# Nanobody recognition of a putative pterin-4-alpha-carbinolamine dehydratase

The target was a putative pterin-4-alpha-carbinolamine dehydratase from Gammaproteobacteria.

Target sequence: MESLSTDNIASQLNQHPEWRTESGQLARDIQFPDFTAAWRFMNYVADVAEQQDHHPNWYNVYGTVQIRLSTHDANGLTDRDFKLAASIDHYLSNEEYANLPPTPFNG

Starting nanobody, numbered sequentially rather than by an antibody scheme: QLQLVESGGGLVQPGGSLRLSCAASGFIEDVVYMAWVRQPHGKGLEYIAQISVFLGRTIYSDSVKGRFTISRDNAKNTLYLQMNSLKPEDTAMYYCAKSYIPGPGYYDYKGQGTQVTVSS

Folding the sequences together gives this model.
Amino acid sequence: MESLSTDNIASQLNQHPEWRTESGQLARDIQFPDFTAAWRFMNYVADVAEQQDHHPNWYNVYGTVQIRLSTHDANGLTDRDFKLAASIDHYLSNEEYANLPPTPFNG
Amino acid sequence: QLQLVESGGGLVQPGGSLRLSCAASGFIEDVVYMAWVRQPHGKGLEYIAQISVFLGRTIYSDSVKGRFTISRDNAKNTLYLQMNSLKPEDTAMYYCAKSYIPGPGYYDYKGQGTQVTVSS
């Protein structure tokens, strides 16, 4: 698997403004109001990561989640990194999740 | 396009059991969650069970927890709902649904549903 070119990375980053490059990785840091919200998000990311067969490098303490994406086999960034980033962005931009009360589906 | 077809409903006595099936066919790219929802006659939808397609994590509403079991057979692309200890309150039309995001706001109900009637 080949890593993306510098120009391709720049083009795709323009479409994902909440993400930055950091040490050759896509990076996004998210602050949730509590651990329940962070845990719900992390369970979603785990589910989509398994679906895509592509997993983040991430850190969590309480409401803080720090996400780093890269493709080790390509020694860089690939379309798989941006696909996972897009799924993460989709969750975080979803007003229905921001407004939902606790439910049995909040896992 | 993904199609969902529910089956296995019927008339059963209180305390009885039924197993519902949902056959999924077509293109399933980006499906992350599947769920069972029900609608009693003249009432709103109740989301009762959810499973994550790849990790198999399950979540149940309080109304069915301990009595119903959601499961999925990946080889057959089929979702199941094992319903035990059925009560008259479980009488409803049952639908399977799919989603890319967990929670009630994103479930798509494409099938006709299958009727479950629990009465003496």

All structures and all gains or losses in binding were computed predictions, and none was checked by experiment.

## The CDR3 loop and the flank of CDR2

The first trial made two substitutions in the binder's CDR3 loop, P102S/G105T. Pro102 had rested against target Tyr44 and Tyr97, with a backbone hydrogen bond to the latter, while Gly105 only grazed target Glu96. Predicted binding was far weaker. The variant could not be placed reliably on the target, so the starting design remained the template. The loop may have needed proline's rigid ring or glycine's backbone freedom, but the two effects could not be separated.

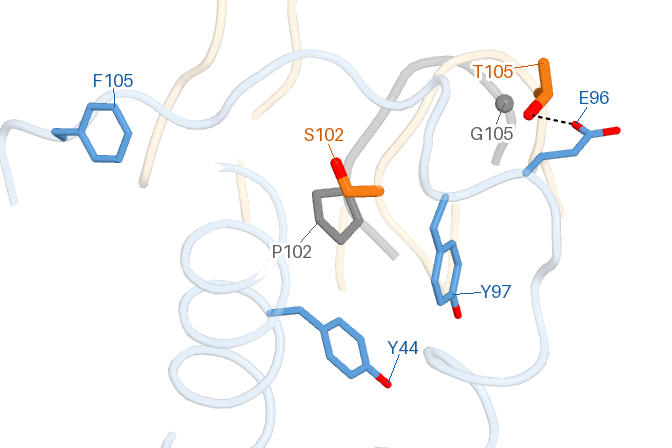
P102S/G105T near target Tyr44, Glu96, Tyr97 and Phe105, with old side chains in gray, new ones in orange and target residues in blue. Throughout, dashed lines are the polar contacts of just the one model drawn; the text goes by what most predictions agree on, which may be fewer bonds.

R57N/I59W altered the strand leading out of CDR2. Binder Arg57 had lain against target Asn43 and formed a salt bridge with Asp47, and binder Ile59 had touched Pro104 and Gly107 in the target's tail. The pair underperformed badly in silico and was dropped. No dependable binding arrangement emerged. Loss of the charge pair, the bulk of tryptophan, or both could have been responsible.

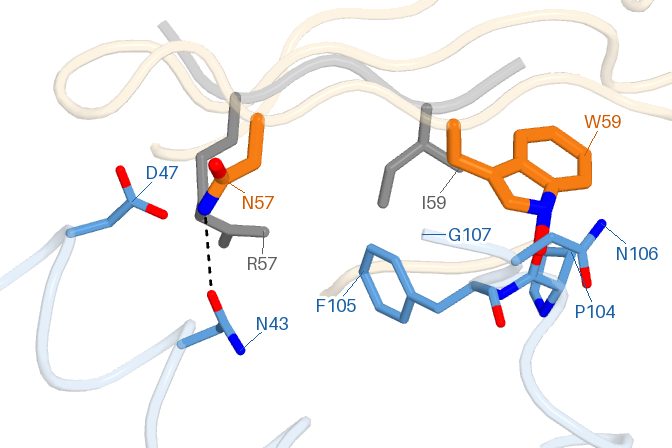
R57N/I59W with target Asn43, Asp47 and the stretch from Pro104 to Gly107.

I101L exchanged one CDR3 side chain for its isomer, at a position that had contacted target His90 and Tyr97. This variant was predicted to bind more tightly and became the template. The binder shifted, settling Leu101 among target Tyr44, His90 and Tyr91. Binder Tyr100 gained a hydrogen bond to target Ser87, and binder Pro102 reached target Tyr91. Moving the branch point one carbon farther from the backbone probably gave a better fit among these helix-borne aromatic rings.

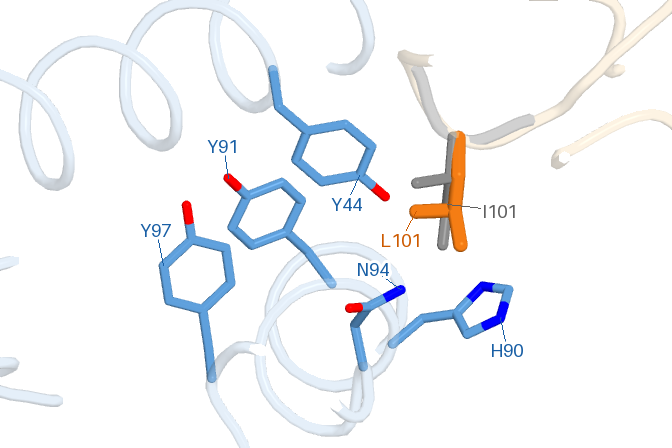
I101L among target Tyr44, His90, Tyr91, Asn94 and Tyr97.

R57N was then tried alone. In the template, binder Arg57 paired with target Asp47, leaned on target Asn43 and hydrogen-bonded to that residue's backbone. The substitution was expected to hurt and was not kept. The modelled complex became uncertain, plausibly because short, neutral asparagine supplied neither the reach nor the positive charge of arginine.

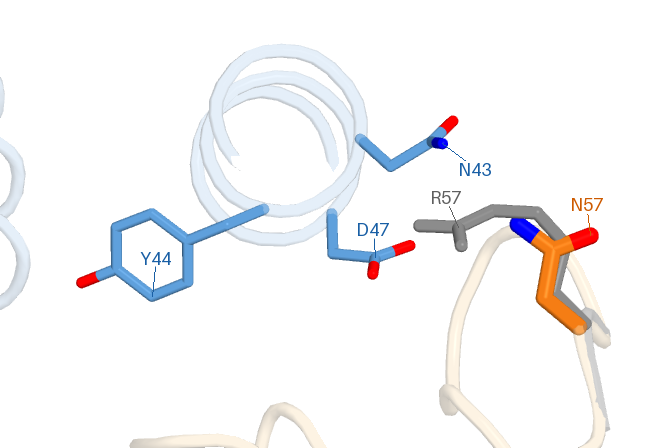
R57N laid onto the earlier design's pose, beside target Asn43, Tyr44 and Asp47.

T58I/L101Y combined a change at binder Thr58, which had no lasting contact with the target, with one at Leu101, which sat against target Tyr44, His90 and Tyr91. Predicted binding was about the same, and the template stood. In a shifted pose, Tyr101 kept only His90, and several contacts elsewhere lapsed, including that of binder Tyr33 with target Tyr44. In exchange, binder Tyr100 hydrogen-bonded to target Gln52, while binder Ser52 and Pro102 settled against target Asp47 and Tyr97, respectively. Gains and losses appeared to cancel.

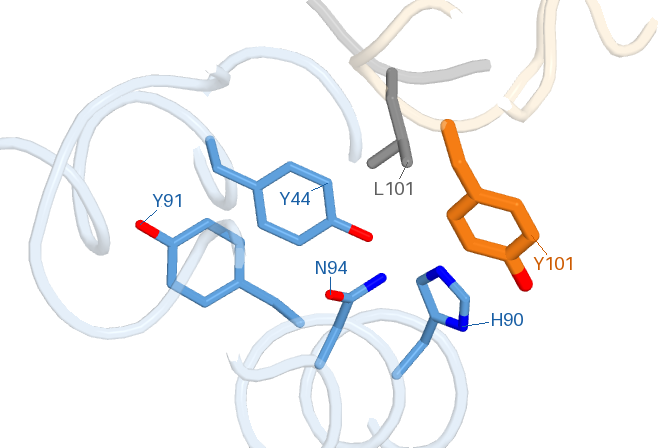
L101Y with target Tyr44, His90, Tyr91 and Asn94.

## Polar contacts at target Asp47 and His90

S52T added a methyl group to binder Ser52, a CDR2 residue hydrogen-bonded to target Asp47. The variant was predicted to bind far more weakly and was set aside. It yielded no trustworthy pose. Because threonine retains a hydroxyl, the likely difficulty was steric: the extra branch may have crowded the site or turned the hydroxyl away from the carboxylate.

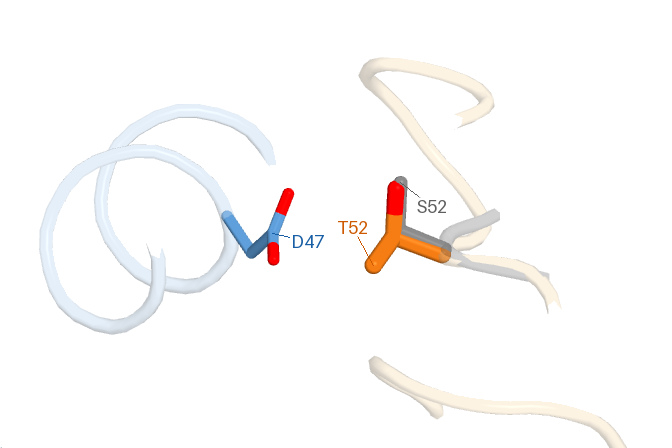
S52T laid onto the earlier design's pose, next to target Asp47.

Y100D placed an acid in CDR3, where binder Tyr100 had touched target Ser87 and His90 and hydrogen-bonded to the serine. It outperformed the template in silico and was carried forward. The pose moved, Asp100 formed a hydrogen bond to target His90, and binder Leu101 picked up target Tyr97. A carboxylate is a natural partner for a histidine NH, and the smaller residue may also have let the loop seat more closely.

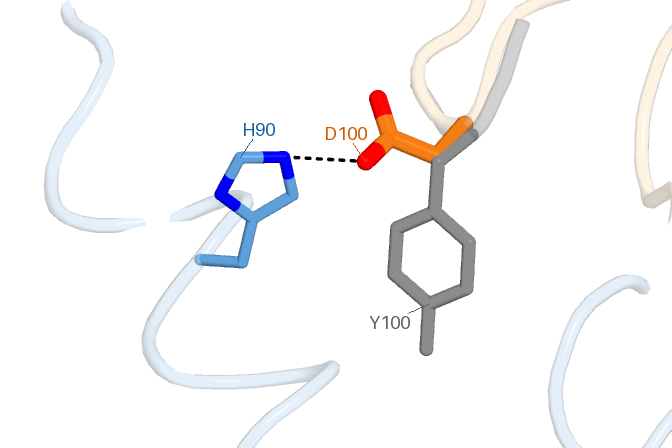
Y100D beside target His90, with the old binder laid onto the new pose.

Y33F removed the hydroxyl from Tyr33 in the binder's CDR1. That residue had lain against target Tyr44 and Asp47 and hydrogen-bonded to the aspartate. Predicted binding was weaker, so tyrosine stayed. Phe33 still touched both residues but could not form the hydrogen bond, and binder Leu101 lost target Tyr97. With the ring contacts preserved, the missing bond to Asp47 was the simplest explanation.

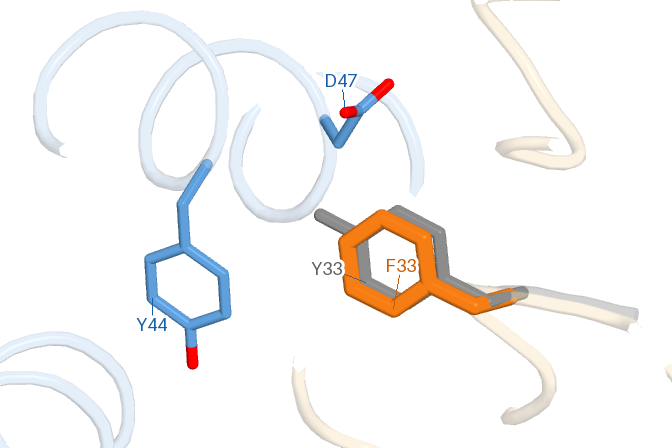
Y33F against target Tyr44 and Asp47.

## The aromatic patch and its rim

P102G stripped the ring from binder Pro102, which by then rested on target Tyr44 and Tyr91. This change was expected to hurt, and the template kept its proline. Gly102 merely brushed target Tyr97 and Leu100. Proline packs well against aromatic faces and restrains a loop, and glycine probably gave up both advantages.

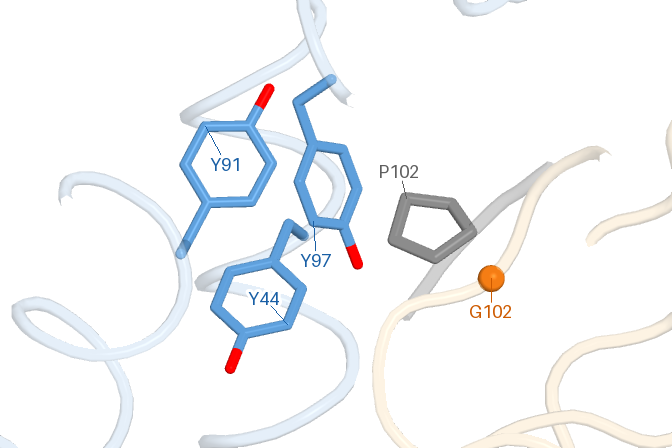
P102G with target Tyr44, Tyr91 and Tyr97.

Farther along CDR3, Y106R replaced binder Tyr106, whose link to the target was a backbone hydrogen bond with Tyr97. The variant performed about as well as the template in silico and was not adopted. Arg106 lay against target Tyr97 instead, apparently trading one modest contact for another.

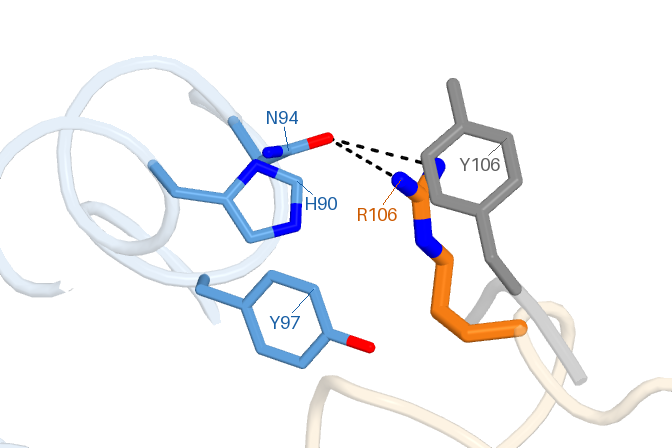
Y106R near target His90, Asn94 and Tyr97.

## CDR2 and CDR3 along the target's helices

F54V shortened binder Phe54, whose ring in CDR2 had covered target Glu50 and Gln51. The variant was predicted to bind more weakly and was discarded. Val54 touched the same two residues, so the contacts did not explain the difference. Valine's branching next to the backbone may have suited this loop poorly.

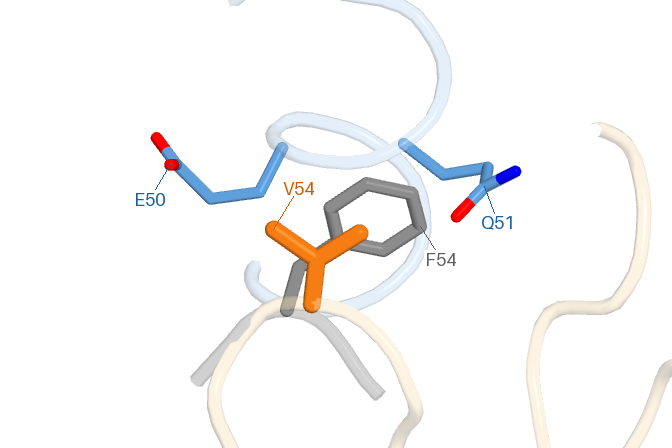
F54V beside target Glu50 and Gln51.

S52Y/P104W introduced two large aromatic residues. Binder Ser52 had hydrogen-bonded to target Asp47, whereas binder Pro104 had made only glancing contact with target Tyr97. Predicted binding was much weaker, and neither substitution was retained. No well-defined complex was obtained. Together with S52T, this suggested that position 52 had little spare room, although the tryptophan could also have contributed.

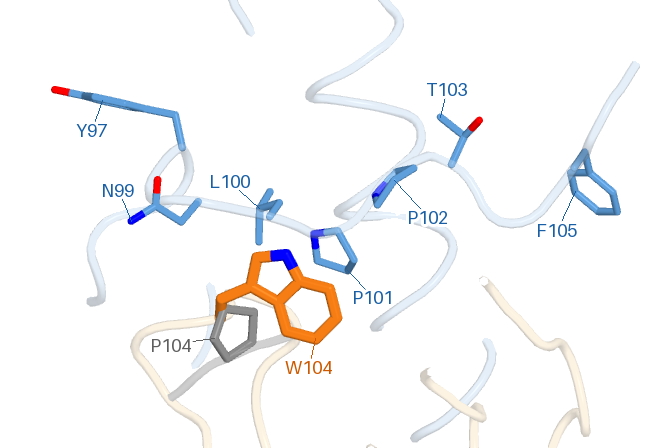
P104W near target Tyr97, the stretch from Asn99 to Thr103, and Phe105.

I59Y/L101Y put tyrosine at two binder positions. Ile59 no longer had a steady partner, while Leu101 was surrounded by target Tyr44, His90, Tyr91, Asn94 and Tyr97. The combination underperformed by a wide margin in silico, leaving the template unchanged. Tyr59 reached target Thr103, Pro104 and Phe105, and Tyr101 hydrogen-bonded to target His90 and Asn94. However, both Tyr101 and binder Tyr33 were out of contact with target Tyr44, and binder Asp100 lost its bond to His90. The new interactions may have displaced more valuable ones. Since L101Y had been tolerated in an earlier setting, it could not simply be assigned the blame.

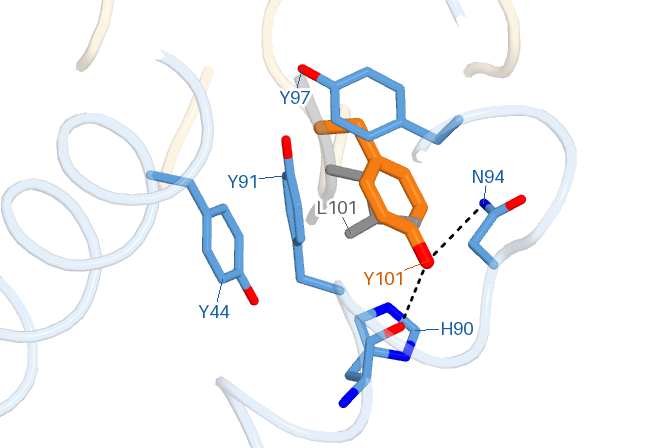
L101Y among target Tyr44, His90, Tyr91, Asn94 and Tyr97.

F54A/I59Q cut binder Phe54, still against target Glu50 and Gln51, down to a methyl group and made the unengaged Ile59 polar. This pair was predicted to bind more tightly and became the template. Ala54 kept both neighbours, and Gln59 found no stable partner. As the pose adjusted, binder Val31 gained a backbone hydrogen bond to target Gln51, and binder Leu55 left target Asp47. Small, unbranched alanine may have allowed an approach that valine did not, but neither substitution was tested alone, so the credit belonged to the pair.

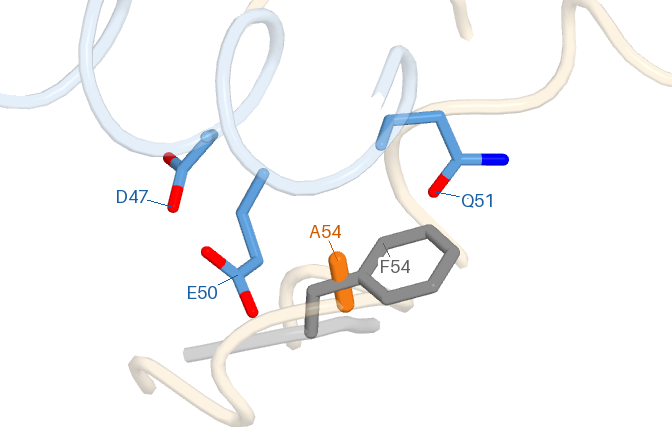
F54A with target Asp47, Glu50 and Gln51.

## The binder's tyrosines at the interface

Y33F/Q59Y changed binder Tyr33, which touched target Tyr44 and Asp47 and hydrogen-bonded to the latter, along with Gln59, which made no steady contact. The substitutions were expected to hurt severely and were not taken forward. The binder shifted, leaving Phe33 with only Tyr44, while Tyr59 met target Phe105. Binder Leu55 regained target Asp47, but binder Tyr106 no longer lay against target Asn94. The penalty exceeded that of Y33F alone, hinting that tyrosine at position 59 added a cost, though the templates differed.

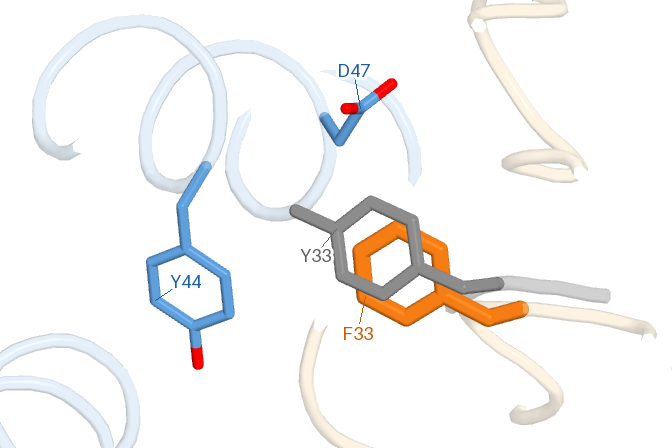
Y33F beside target Tyr44 and Asp47.

Y106L replaced binder Tyr106, which in this template contacted target Asn94 and Tyr97 and hydrogen-bonded to the asparagine. Predicted binding was essentially unchanged, and tyrosine was retained. Leu106 touched only Tyr97. As arginine had also been tolerated, the position seemed permissive and the bond to Asn94 dispensable.

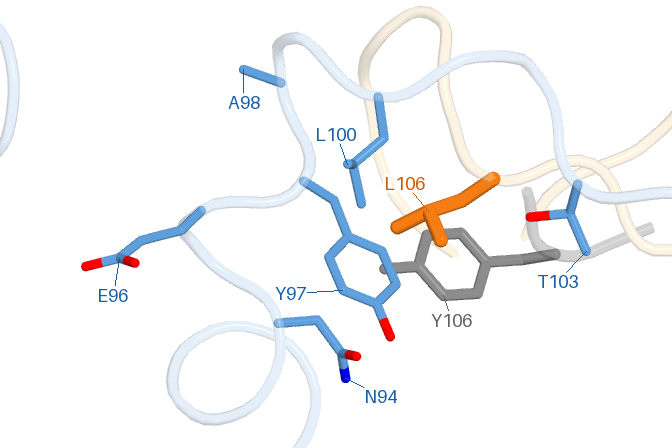
Y106L near target Asn94, Glu96, Tyr97, Ala98, Leu100 and Thr103.

Y33A removed both parts of binder Tyr33: the ring that met target Tyr44 and Asp47, and the hydroxyl that bonded to Asp47. The variant was predicted to bind far more weakly and was rejected. Its position on the target could not be established. The loss was larger than with Y33F alone on an earlier template, suggesting that the ring contributed in addition to the hydroxyl.

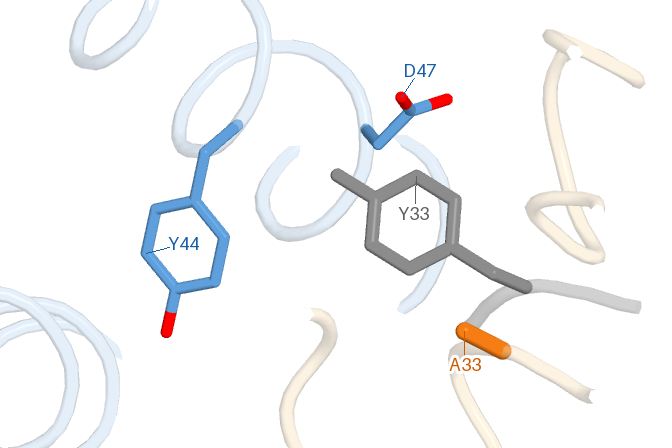
Y33A with target Tyr44 and Asp47.

## The interface as a whole

The best design carried F54A/I59Q/Y100D/L101 in place of the starting residues Phe54, Ile59, Tyr100 and Ile101, the leucine coming from I101L. It was predicted to bind far more tightly than the starting nanobody, and its interface was modelled with confidence.

Final sequence: QLQLVESGGGLVQPGGSLRLSCAASGFIEDVVYMAWVRQPHGKGLEYIAQISVALGRTQYSDSVKGRFTISRDNAKNTLYLQMNSLKPEDTAMYYCAKSDLPGPGYYDYKGQGTQVTVSS

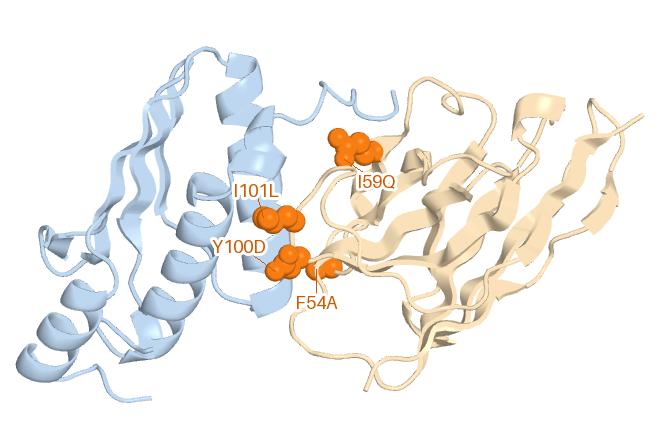
The whole final complex, with the target in pale blue, the binder in pale orange and the side chains that differ from the start as orange spheres.

The predictions favored a binder that engaged two neighbouring sites. At the first, target Asp47 received hydrogen bonds from binder Tyr33 and Ser52 and a salt bridge from Arg57. These positions called for a hydroxyl-bearing ring, a small unbranched donor and a long cation, respectively, and every variant that altered one underperformed in silico. At the second, target Tyr44, His90, Tyr91 and Tyr97 formed an aromatic patch best served by binder Leu101 and Pro102, with Asp100 as a short polar partner for the histidine.

Around these sites, the predictions favored alanine at binder position 54 together with glutamine at 59, and accepted tyrosine, arginine or leucine at 106. They argued against enlarging Ser52, trimming Tyr33, replacing Arg57 with a short neutral residue, giving up the ring of Pro102 or placing valine at 54. Aromatic residues at 59 also warranted caution: although never tested alone, they appeared only in variants with far weaker predicted binding, even when they added contacts with the target's tail.